A tyrosine on a loop stands out in this binding site, offering a broad ring to lean against and a hydroxyl group for hydrogen bonding. It belongs to a peptidyl-prolyl cis-trans isomerase, an enzyme that speeds rotation about the peptide bond preceding proline. The partner being designed for it is an 81-residue minibinder made of strands and helices.

Target sequence: MSKTKMPSVQGTKGSKPTLTFPGTEAPEGLHVQLLDAGTGPEVKAGDTISTHYLGQSWDGAVFDNSYDRGRPLSFRVGVGEVIRGWDDGLVGQRVGSRVLLSIPAELGYGDHGVPQAGIKGGATLVFVTEILGIA

Starting binder: MKIVVLEIEEEDSKEEVREKLEEVVEEVRESEEEEIPLVVMLPDEDGEGGQLVAAGATSREEIERAIEFKRRKVEEYLEEQ

The two are predicted to dock like this:
């Protein structure tokens, strides 16, 4: 329990969040924390879902977000269109949920990272993801 | 794990974007790696990132679906220009 510290999330559902990191090592493995429970249908592998999200590497900068673009990301979940940590963390969540994900490199961008985007090799990725709907 | 990155610049013409896309798609298809994510980075003029952070660890069977997803996102970007 207290051995694993997740970032705290500021901001209300529907708005771009900010993250405050605890200043310790990233937790090991995939961690999924429900910030706001949705009451909609459960997401299943193969569904096309619409999301708003913000992604930030542990102890790094925000590298992507959909809020500033003003348009959700739609994709087919559970089939490899997005990083494995998203597939694993979002299947089973309900529409309307806001979820905090801590994604280890092996489920994200691995040992090489994406330096062009400011994601170092081995980085743990943190996402706040809102599931807006199933197509 | 090898990651192939397509970096699209604001100055790129639509034709140049499509050429860059096909070059990286060919690199992905020709790879012998079991997992080869394709990341597409789109220009973002306003503050914190706007890059598409895409592609997970995929099997060779899933690679064509991942490519089609990235083509779709690139075309959406081009339509907004």
């Amino acid at each position: 329990m207290s051995k694993t510290k997740m970032p705290s999330v500021q901001g209300t559902k529907g708005s771009k969040p900010t993250l405050t990191f605890p200043g310790t090592e990233a937790p090991e493995g995939l961690h999924v924390q429900l910030l706001d429970a949705g009451t909609g249908p459960e997401v299943k592998a193969g569904d096309t879902i619409s999301t708003h999200y913000l992604g930030q590497s542990w102890d790094g900068a925000v590298f992507d977000n959909s809020y500033d673009r003003g348009r959700p990301l739609s994709f087919r979940v559970g089939v490899g269109e997005v990083i494995r940590g998203w597939d694993d963390g979002l299947v089973g969540q309900r529409v309307g949920s806001r979820v905090l994900l801590s994604i280890p490199a092996e489920l994200g961008y691995g040992d090489h990272g994406v330096p062009q985007a400011g994601i170092k090799g081995g980085a743990t990725l943190v996402f706040v993801t809102e599931i807006l709907g199933i197509a | 794990m090898k990651i192939v990155v397509l970096e699209i610049e604001e100055e790129d013409s639509k034709e140049e974007v499509r050429e860059k896309l096909e070059e990286v798609v060919e690199e992905v298809r020709e790879s012998e790696e079991e997992e080869i994510p394709l990341v597409v980075m789109l220009p973002d003029e306003d503050g914190e990132g706007g890059q598409l952070v895409a592609a997970g660890a995929t099997s060779r069977e899933e690679i064509e679906r991942a490519i089609e997803f990235k083509r779709r996102k690139v075309e959406e970007y081009l339509e907004e220009q």

Every verdict on binding here comes from scoring the interface of a predicted structure, so structures and outcomes alike are computed, not measured.

At the outset, binder residues M1, I3 and V39 gather around that tyrosine, target Y109. The binder's second helix lays F69 against target L73, F75 and E81. Each round makes one or more substitutions in the incumbent, the best design so far, and is judged against it.

Round 1. What does I3V/G56S do to binding?

Prediction: It enhances binding, and the variant becomes the incumbent. In the binder's first strand, the shorter valine only grazes target Y109, while binder L52 settles against the ring. In the third strand, S56 lies loosely along target residues 80 to 84, without the backbone hydrogen bond that glycine made to target V82. Both substituted positions loosen their own contacts, so the benefit may come from repacking nearby.

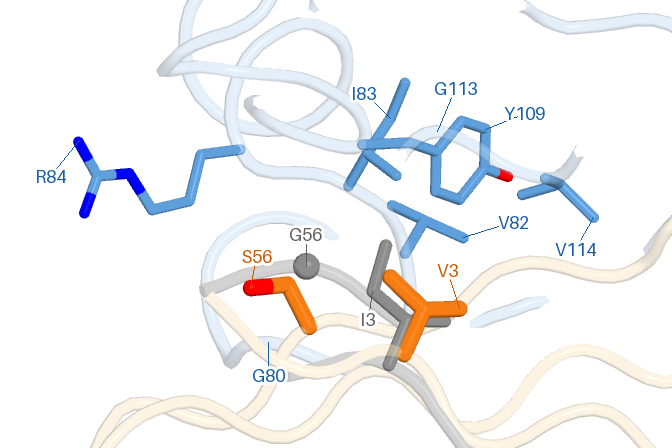
I3V/G56S near target V82, I83 and Y109, with old side chains in gray, new ones in orange and target residues in blue. Each close-up shows one of several predicted models, with close polar atoms joined by dashes; the text follows the consensus of the predictions, so the two can differ.

Round 2. Is the L42P/D44E/V53E variant a weaker or stronger partner for the target?

Prediction: Weaker, it appears, and the incumbent stays. Binder positions 42 and 44 have no lasting contact before or after. The new E53 brushes target Y53, D64 and L73, and binder A54 gains contact with target D64, but binder L52 leaves the tyrosine. A carboxylate beside an aspartate could be costly, as could a proline within a strand.

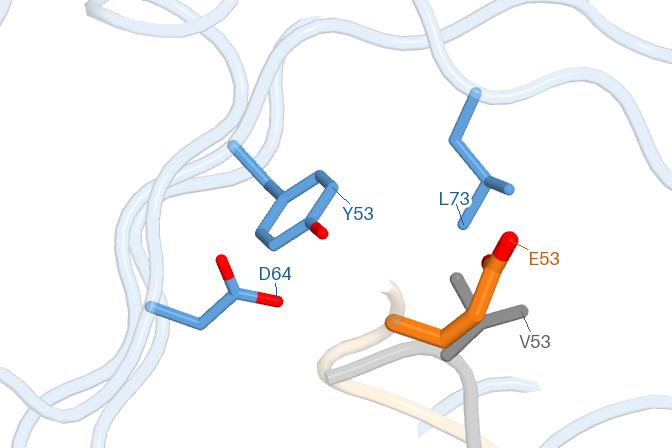
V53E beside target Y53, D64 and L73.

Round 3. Would K73L leave the binder holding the target any differently from the incumbent?

Prediction: Yes, more strongly, so K73L is kept. On the binder's second helix, lysine rested against target L73 and hydrogen bonded to the backbone of target S74. Leucine preserves the packing, and binder R72 takes over the bond to S74, giving up a salt bridge to target E81. A wholly nonpolar side chain seems to be better company for the target's leucine.

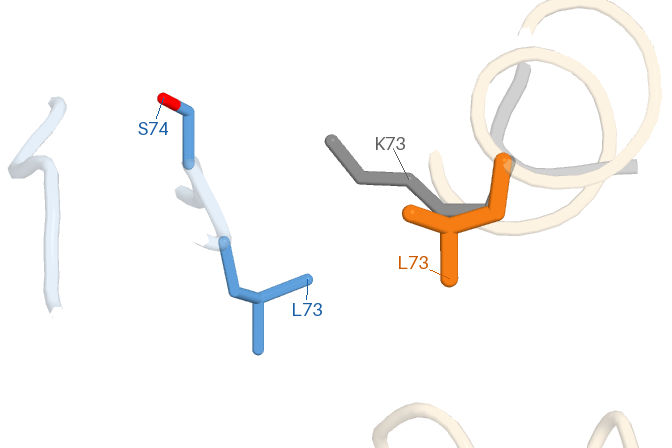
The binder's K73L with target L73 and S74.

Round 4. How does V3Q affect binding?

Prediction: It impairs binding, and valine stays. Glutamine reaches the backbone of target G113 with a hydrogen bond, where valine made only light contact. However, binder M1 and V39 both come away from target Y109. The polar bond is apparently a poor trade for the nonpolar cluster around the ring.

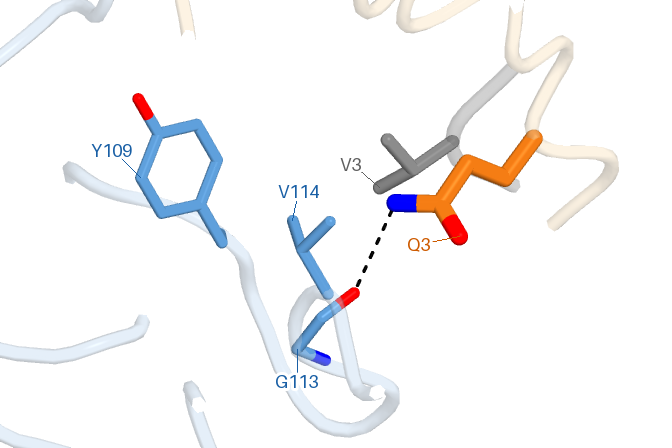
V3Q among target Y109, G113 and V114.

Round 5. Does V53I make the binder a weaker or stronger partner?

Prediction: Apparently neither, so the incumbent stands. This third-strand position retains its backbone hydrogen bond to target D64, and the larger side chain now nestles against target F63 and D64. Binder A55 also meets target I83. The added packing brings no clear reward, and the contacts do not say why.

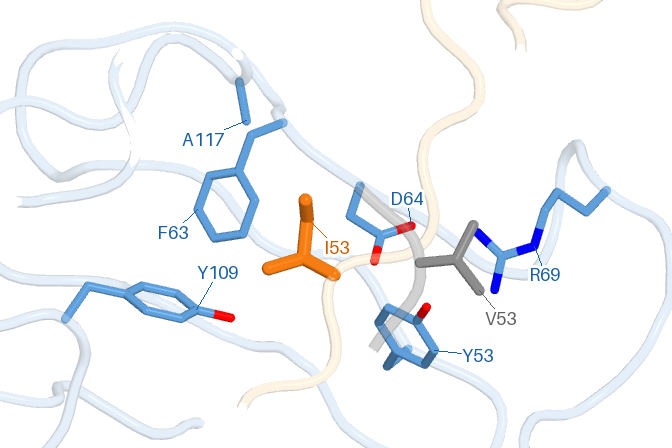
V53I with surrounding target residues, including F63, D64 and Y109.

Round 6. Would E7K/P37V/V53I change how tightly the binder holds on?

Prediction: Yes, it holds more tightly, and all three substitutions carry forward. In the second strand, V37 packs against target Y109, where proline had no steady contact. Binder I53 trades the bond to target D64 for packing on target L73, and binder K7 eases away from target Q116. Binder S56 also gains a backbone hydrogen bond to target G80 and packs against target I83. Valine suits both a strand and an aromatic neighbor, making P37V a tempting explanation, but it is never tested alone.

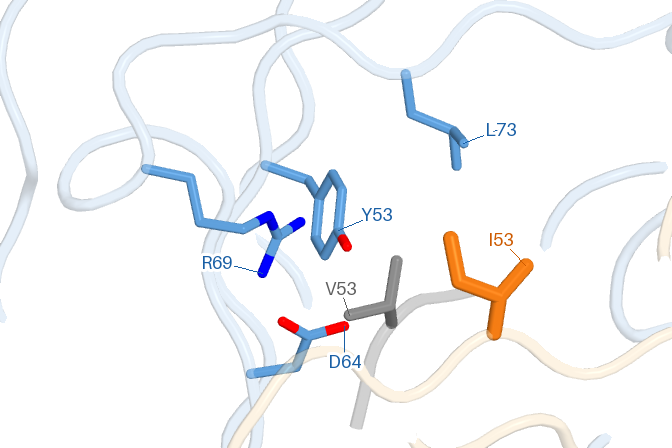
V53I amid target Y53, D64, R69 and L73.

Round 7. What happens to binding with G50Q?

Prediction: Binding suffers, and glycine is retained. In the third strand, G50 sits lightly against target F63, D64 and R69. Glutamine adds hydrogen bonds to the backbone of target F63 and A117 and leans on the latter, while binder R65 loses its packing on target E81. The local gains do not explain the setback. Perhaps the strand needs glycine's small size or backbone freedom here.

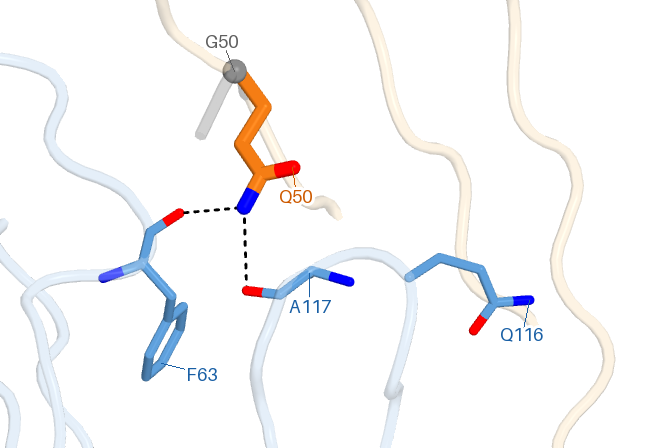
G50Q next to target F63, Q116 and A117.

Round 8. Is M41A/G50Q a stronger or weaker partner than the incumbent?

Prediction: Weaker, it seems, and neither substitution is kept. Binder Q50 repeats its contacts from the previous round, while trimming binder M41 to alanine removes its packing against target Q116 and A117. Binder L52 also slips off target D64. Gains elsewhere, including a salt bridge from binder D44 to target R69, fail to compensate, so a smaller residue at 41 does not rescue the glutamine.

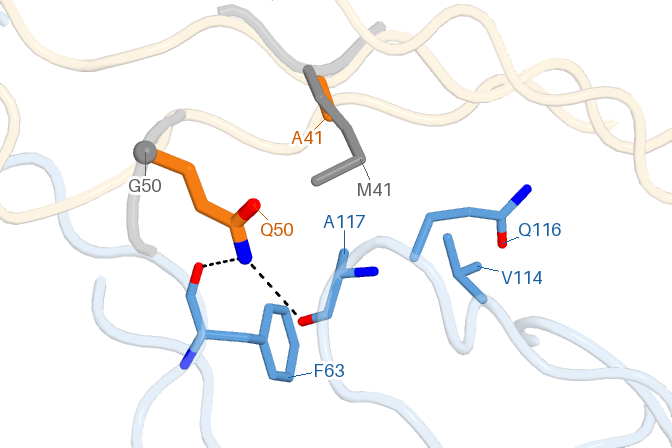
M41A/G50Q with target F63, V114, Q116 and A117.

Round 9. Would V3I/S56G bind any differently from the incumbent?

Prediction: Yes, more weakly, so V3 and S56 remain. This pair reverses round 1. Isoleucine presses on target Y109 and G113 in place of valine's contact with target H112. Serine had by now formed backbone hydrogen bonds with target G80 and V82 and packed against I83, whereas glycine only skims that loop. Serine may steady the strand for backbone pairing, although the two positions again change together.

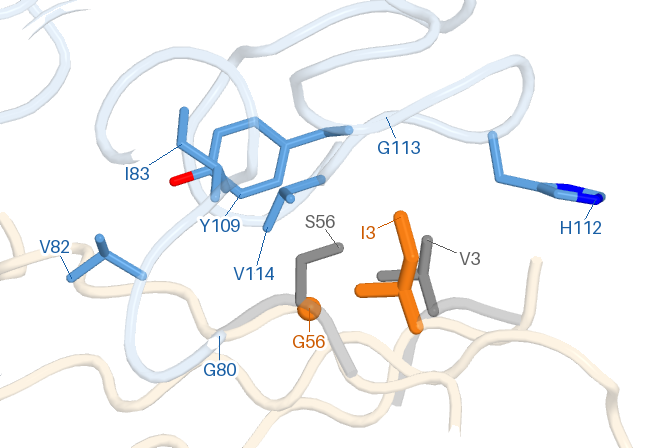
V3I/S56G alongside target G80, V82, I83, Y109 and H112.

Round 10. What effect does I8V/A54G/I63L have on binding?

Prediction: It improves binding, giving a new incumbent. Of these binder positions, only 54 steadily touches the target. Glycine keeps alanine's backbone hydrogen bond with target I83 and replaces its packing on target Y109 with a hydrogen bond from the binder backbone. Losing the methyl group plausibly lets the tyrosine hydroxyl approach, though the other substitutions could help through the fold. Binder K7 also packs against target Q116, and binder D44 pairs with target R69.

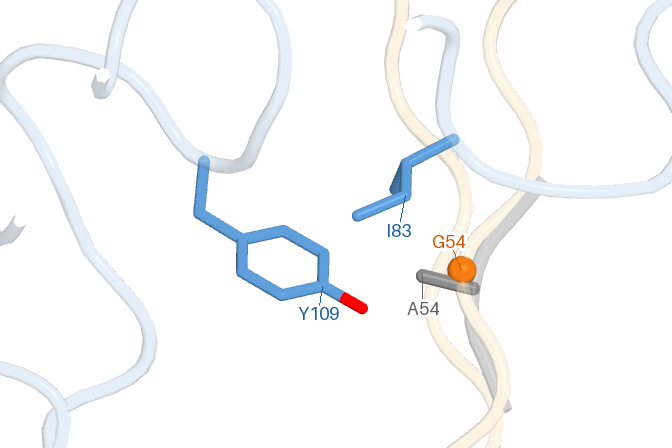
A54G near target I83 and Y109.

Round 11. Does D44Q/E45P yield a weaker or stronger partner?

Prediction: Stronger, it appears, and both are adopted. In this binder loop, Q44 exchanges the salt bridge for hydrogen bonds to target R69 and the backbone of target N65. Binder P45 makes no lasting contact, but nearby E48 gains a salt bridge to target K16, packing on target V62 and a backbone hydrogen bond to N65. Proline may stiffen the loop in a useful shape, and shedding negative charge may suit a surface bearing target D64 and D68.

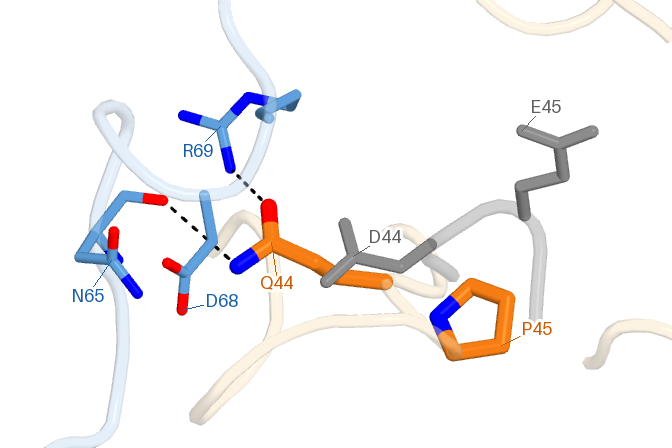
D44Q/E45P by target N65, D68 and R69.

Round 12. Would Q51W/L52R alter the binder's grip?

Prediction: Yes, the grip is far weaker, and the pair is dropped. Binder L52 lay against target F63 and Y109, with a backbone hydrogen bond to target D64. Arginine instead ends up beside target R69, positive charge against positive charge. Binder W51 loses glutamine's packing on R69, and the neighboring binder loop loses bonds through Q44 and E48. Removing leucine from its aromatic surroundings is a likely cause, though the bulky tryptophan may share the blame.

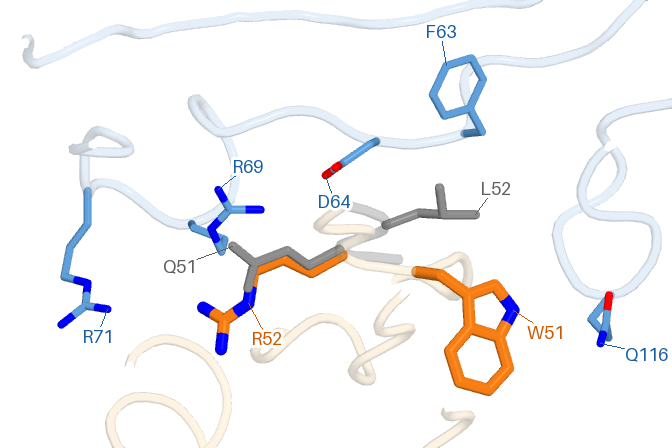
Q51W/L52R near target F63, D64 and R69, with the old binder laid onto the new pose.

Round 13. What does G49D do to binding?

Prediction: It weakens binding, so glycine stays. This binder loop residue lay lightly along target V62, F63 and D64, but aspartate finds no steady partner. Binder Q44 loses its bond to target R69, and binder E48 lets go of target K16 and V62. An acidic side chain probably disturbs the turn, through its bulk or through repulsion from D64.

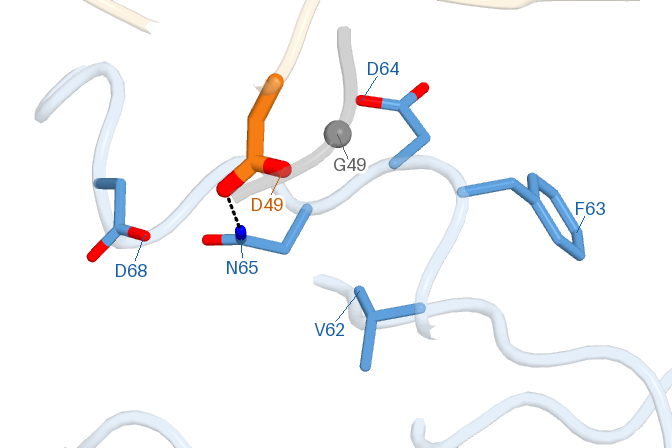
G49D with target V62, F63, D64, N65 and D68.

Round 14. Is the A55K/S56V variant a weaker or stronger partner?

Prediction: Much weaker, it appears, and the incumbent holds. Where binder A55 rested on target E81, lysine spreads along target residues 80 to 83. Binder V56 loses serine's backbone bond to target G80 and its packing on target R84. Farther off, binder M1, V37 and V39 all part from target Y109, suggesting that the extra bulk pushes the sheet out of position.

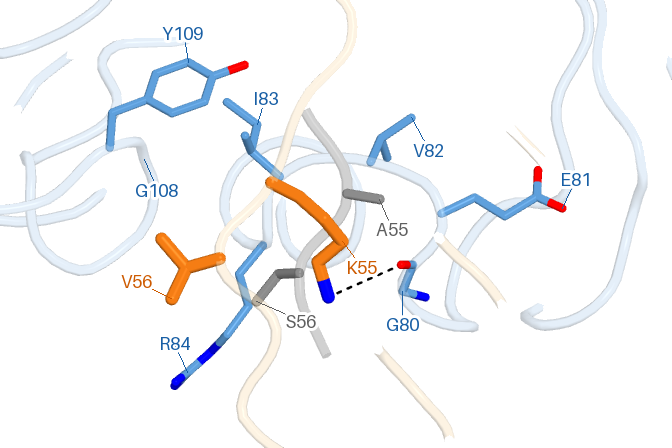
A55K/S56V with target G80 through R84, G108 and Y109.

Round 15. Would M41L/E48R/E80V leave binding any different?

Prediction: Yes, far weaker, and none is kept. Binder L41 preserves methionine's packing on target Q116 and A117. Binder R48, however, loses all of glutamate's contacts, including the salt bridge to target K16, and binder V80 cannot replace the one to target R71. Hydrogen bonds from binder Q44 and G50 disappear too. The lost acidic groups look like the main problem, though neither is tested separately.

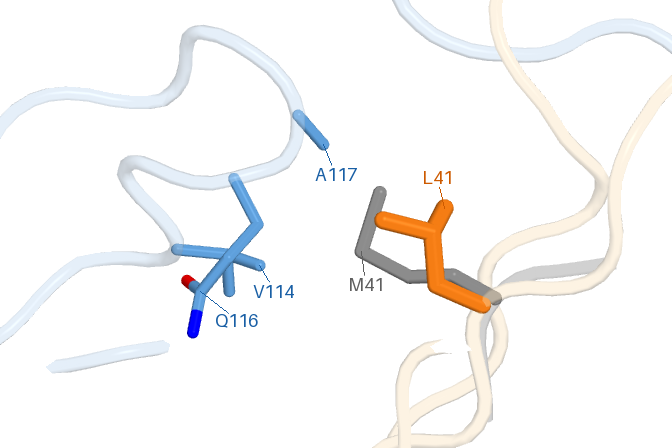
M41L beside target V114, Q116 and A117.

Round 16. How does G47P affect binding?

Prediction: It impairs binding and is set aside. Glycine only grazed target D68, and proline has no steady contact. Around it, binder Q44 loses its hydrogen bonds to target N65 and R69, and binder E48 loses its backbone bond to D68. Proline is accepted at position 45 of the same loop, but here its ring may forbid a backbone shape that the turn needs.

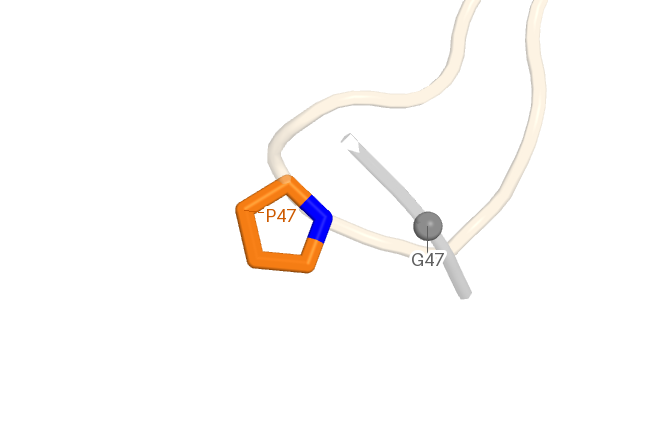
G47P, with the old binder laid onto the new pose and no target residue near enough to draw.

Round 17. Does V5E/E62Q make a stronger or weaker partner?

Prediction: Apparently neither, and the incumbent is unchanged. Binder E5 keeps valine's packing on target Q116, adds a hydrogen bond to it and reaches target V114. On the second helix, Q62 bonds to the backbone of target V79, a residue that glutamate scarcely reached. Meanwhile, binder L52 and I53 lose their packing on target Y109 and L73 respectively, so gains and losses may cancel.

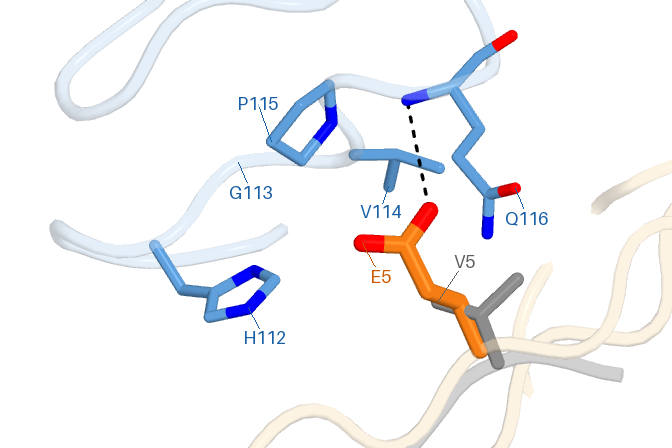
V5E along target residues H112 through Q116.

Round 18. Would E35R/L52H/F69W bind any differently from the incumbent?

Prediction: Yes, far more weakly, so it is discarded. Binder R35 turns a salt bridge with target R84 into a meeting of like charges. Binder H52 abandons target F63 and Y109 for target R69, much as arginine did, and binder Q44 loses its hydrogen bonds. Binder W69 retains the contacts with target F75 and E81 and adds V82. That points toward the first two substitutions without clearing the third.

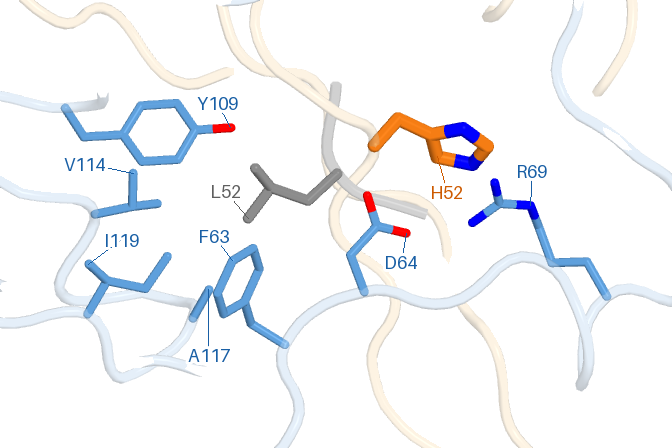
L52H among target residues including F63, D64, R69 and Y109.

The best design overall is the one from round 11, which is predicted to bind far better than the start and has a confidently modelled interface. It carries I3V/E7K/I8V/P37V/D44Q/E45P/V53I/A54G/G56S/I63L/K73L.

Final binder: MKVVVLKVEEEDSKEEVREKLEEVVEEVRESEEEEIVLVVMLPQPDGEGGQLIGASATSREELERAIEFKRRLVEEYLEEQ

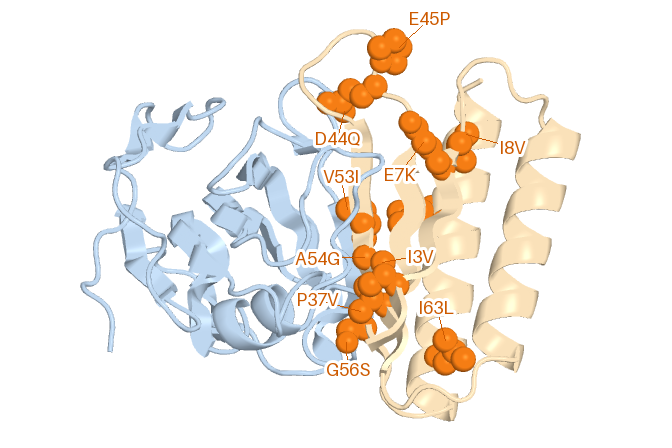
The whole final complex, with the target in pale blue, the binder in pale orange and side chains that differ from the start as orange spheres.

For this target, the predictions favor nonpolar side chains around Y109, supplied by binder M1, V37, V39 and L52, with the leucine also reaching target F63. Nearby, valine does better than glutamine at binder position 3, and binder M41 covers target Q116 and A117. Along the third strand, small residues are favored where the backbone does the bonding: binder G50, G54 and S56 pair with target F63, I83 and G80. On the second helix, F69 rests on target F75 and E81, and leucine is preferred to lysine at binder position 73.

Around the rim, the favored design sets acidic binder residues E35, E48 and E80 opposite target R84, K16 and R71. Its loop combines a hydrogen-bonding Q44, a proline at 45 and glycines at 47 and 49. The clearest things to avoid, each tested alone, are glutamine at binder position 3 or 50, proline at 47 and aspartate at 49. The largest predicted losses come from combined substitutions that put a polar or charged residue at 52, crowd 55 and 56, or strip acidic partners from the target's basic rim.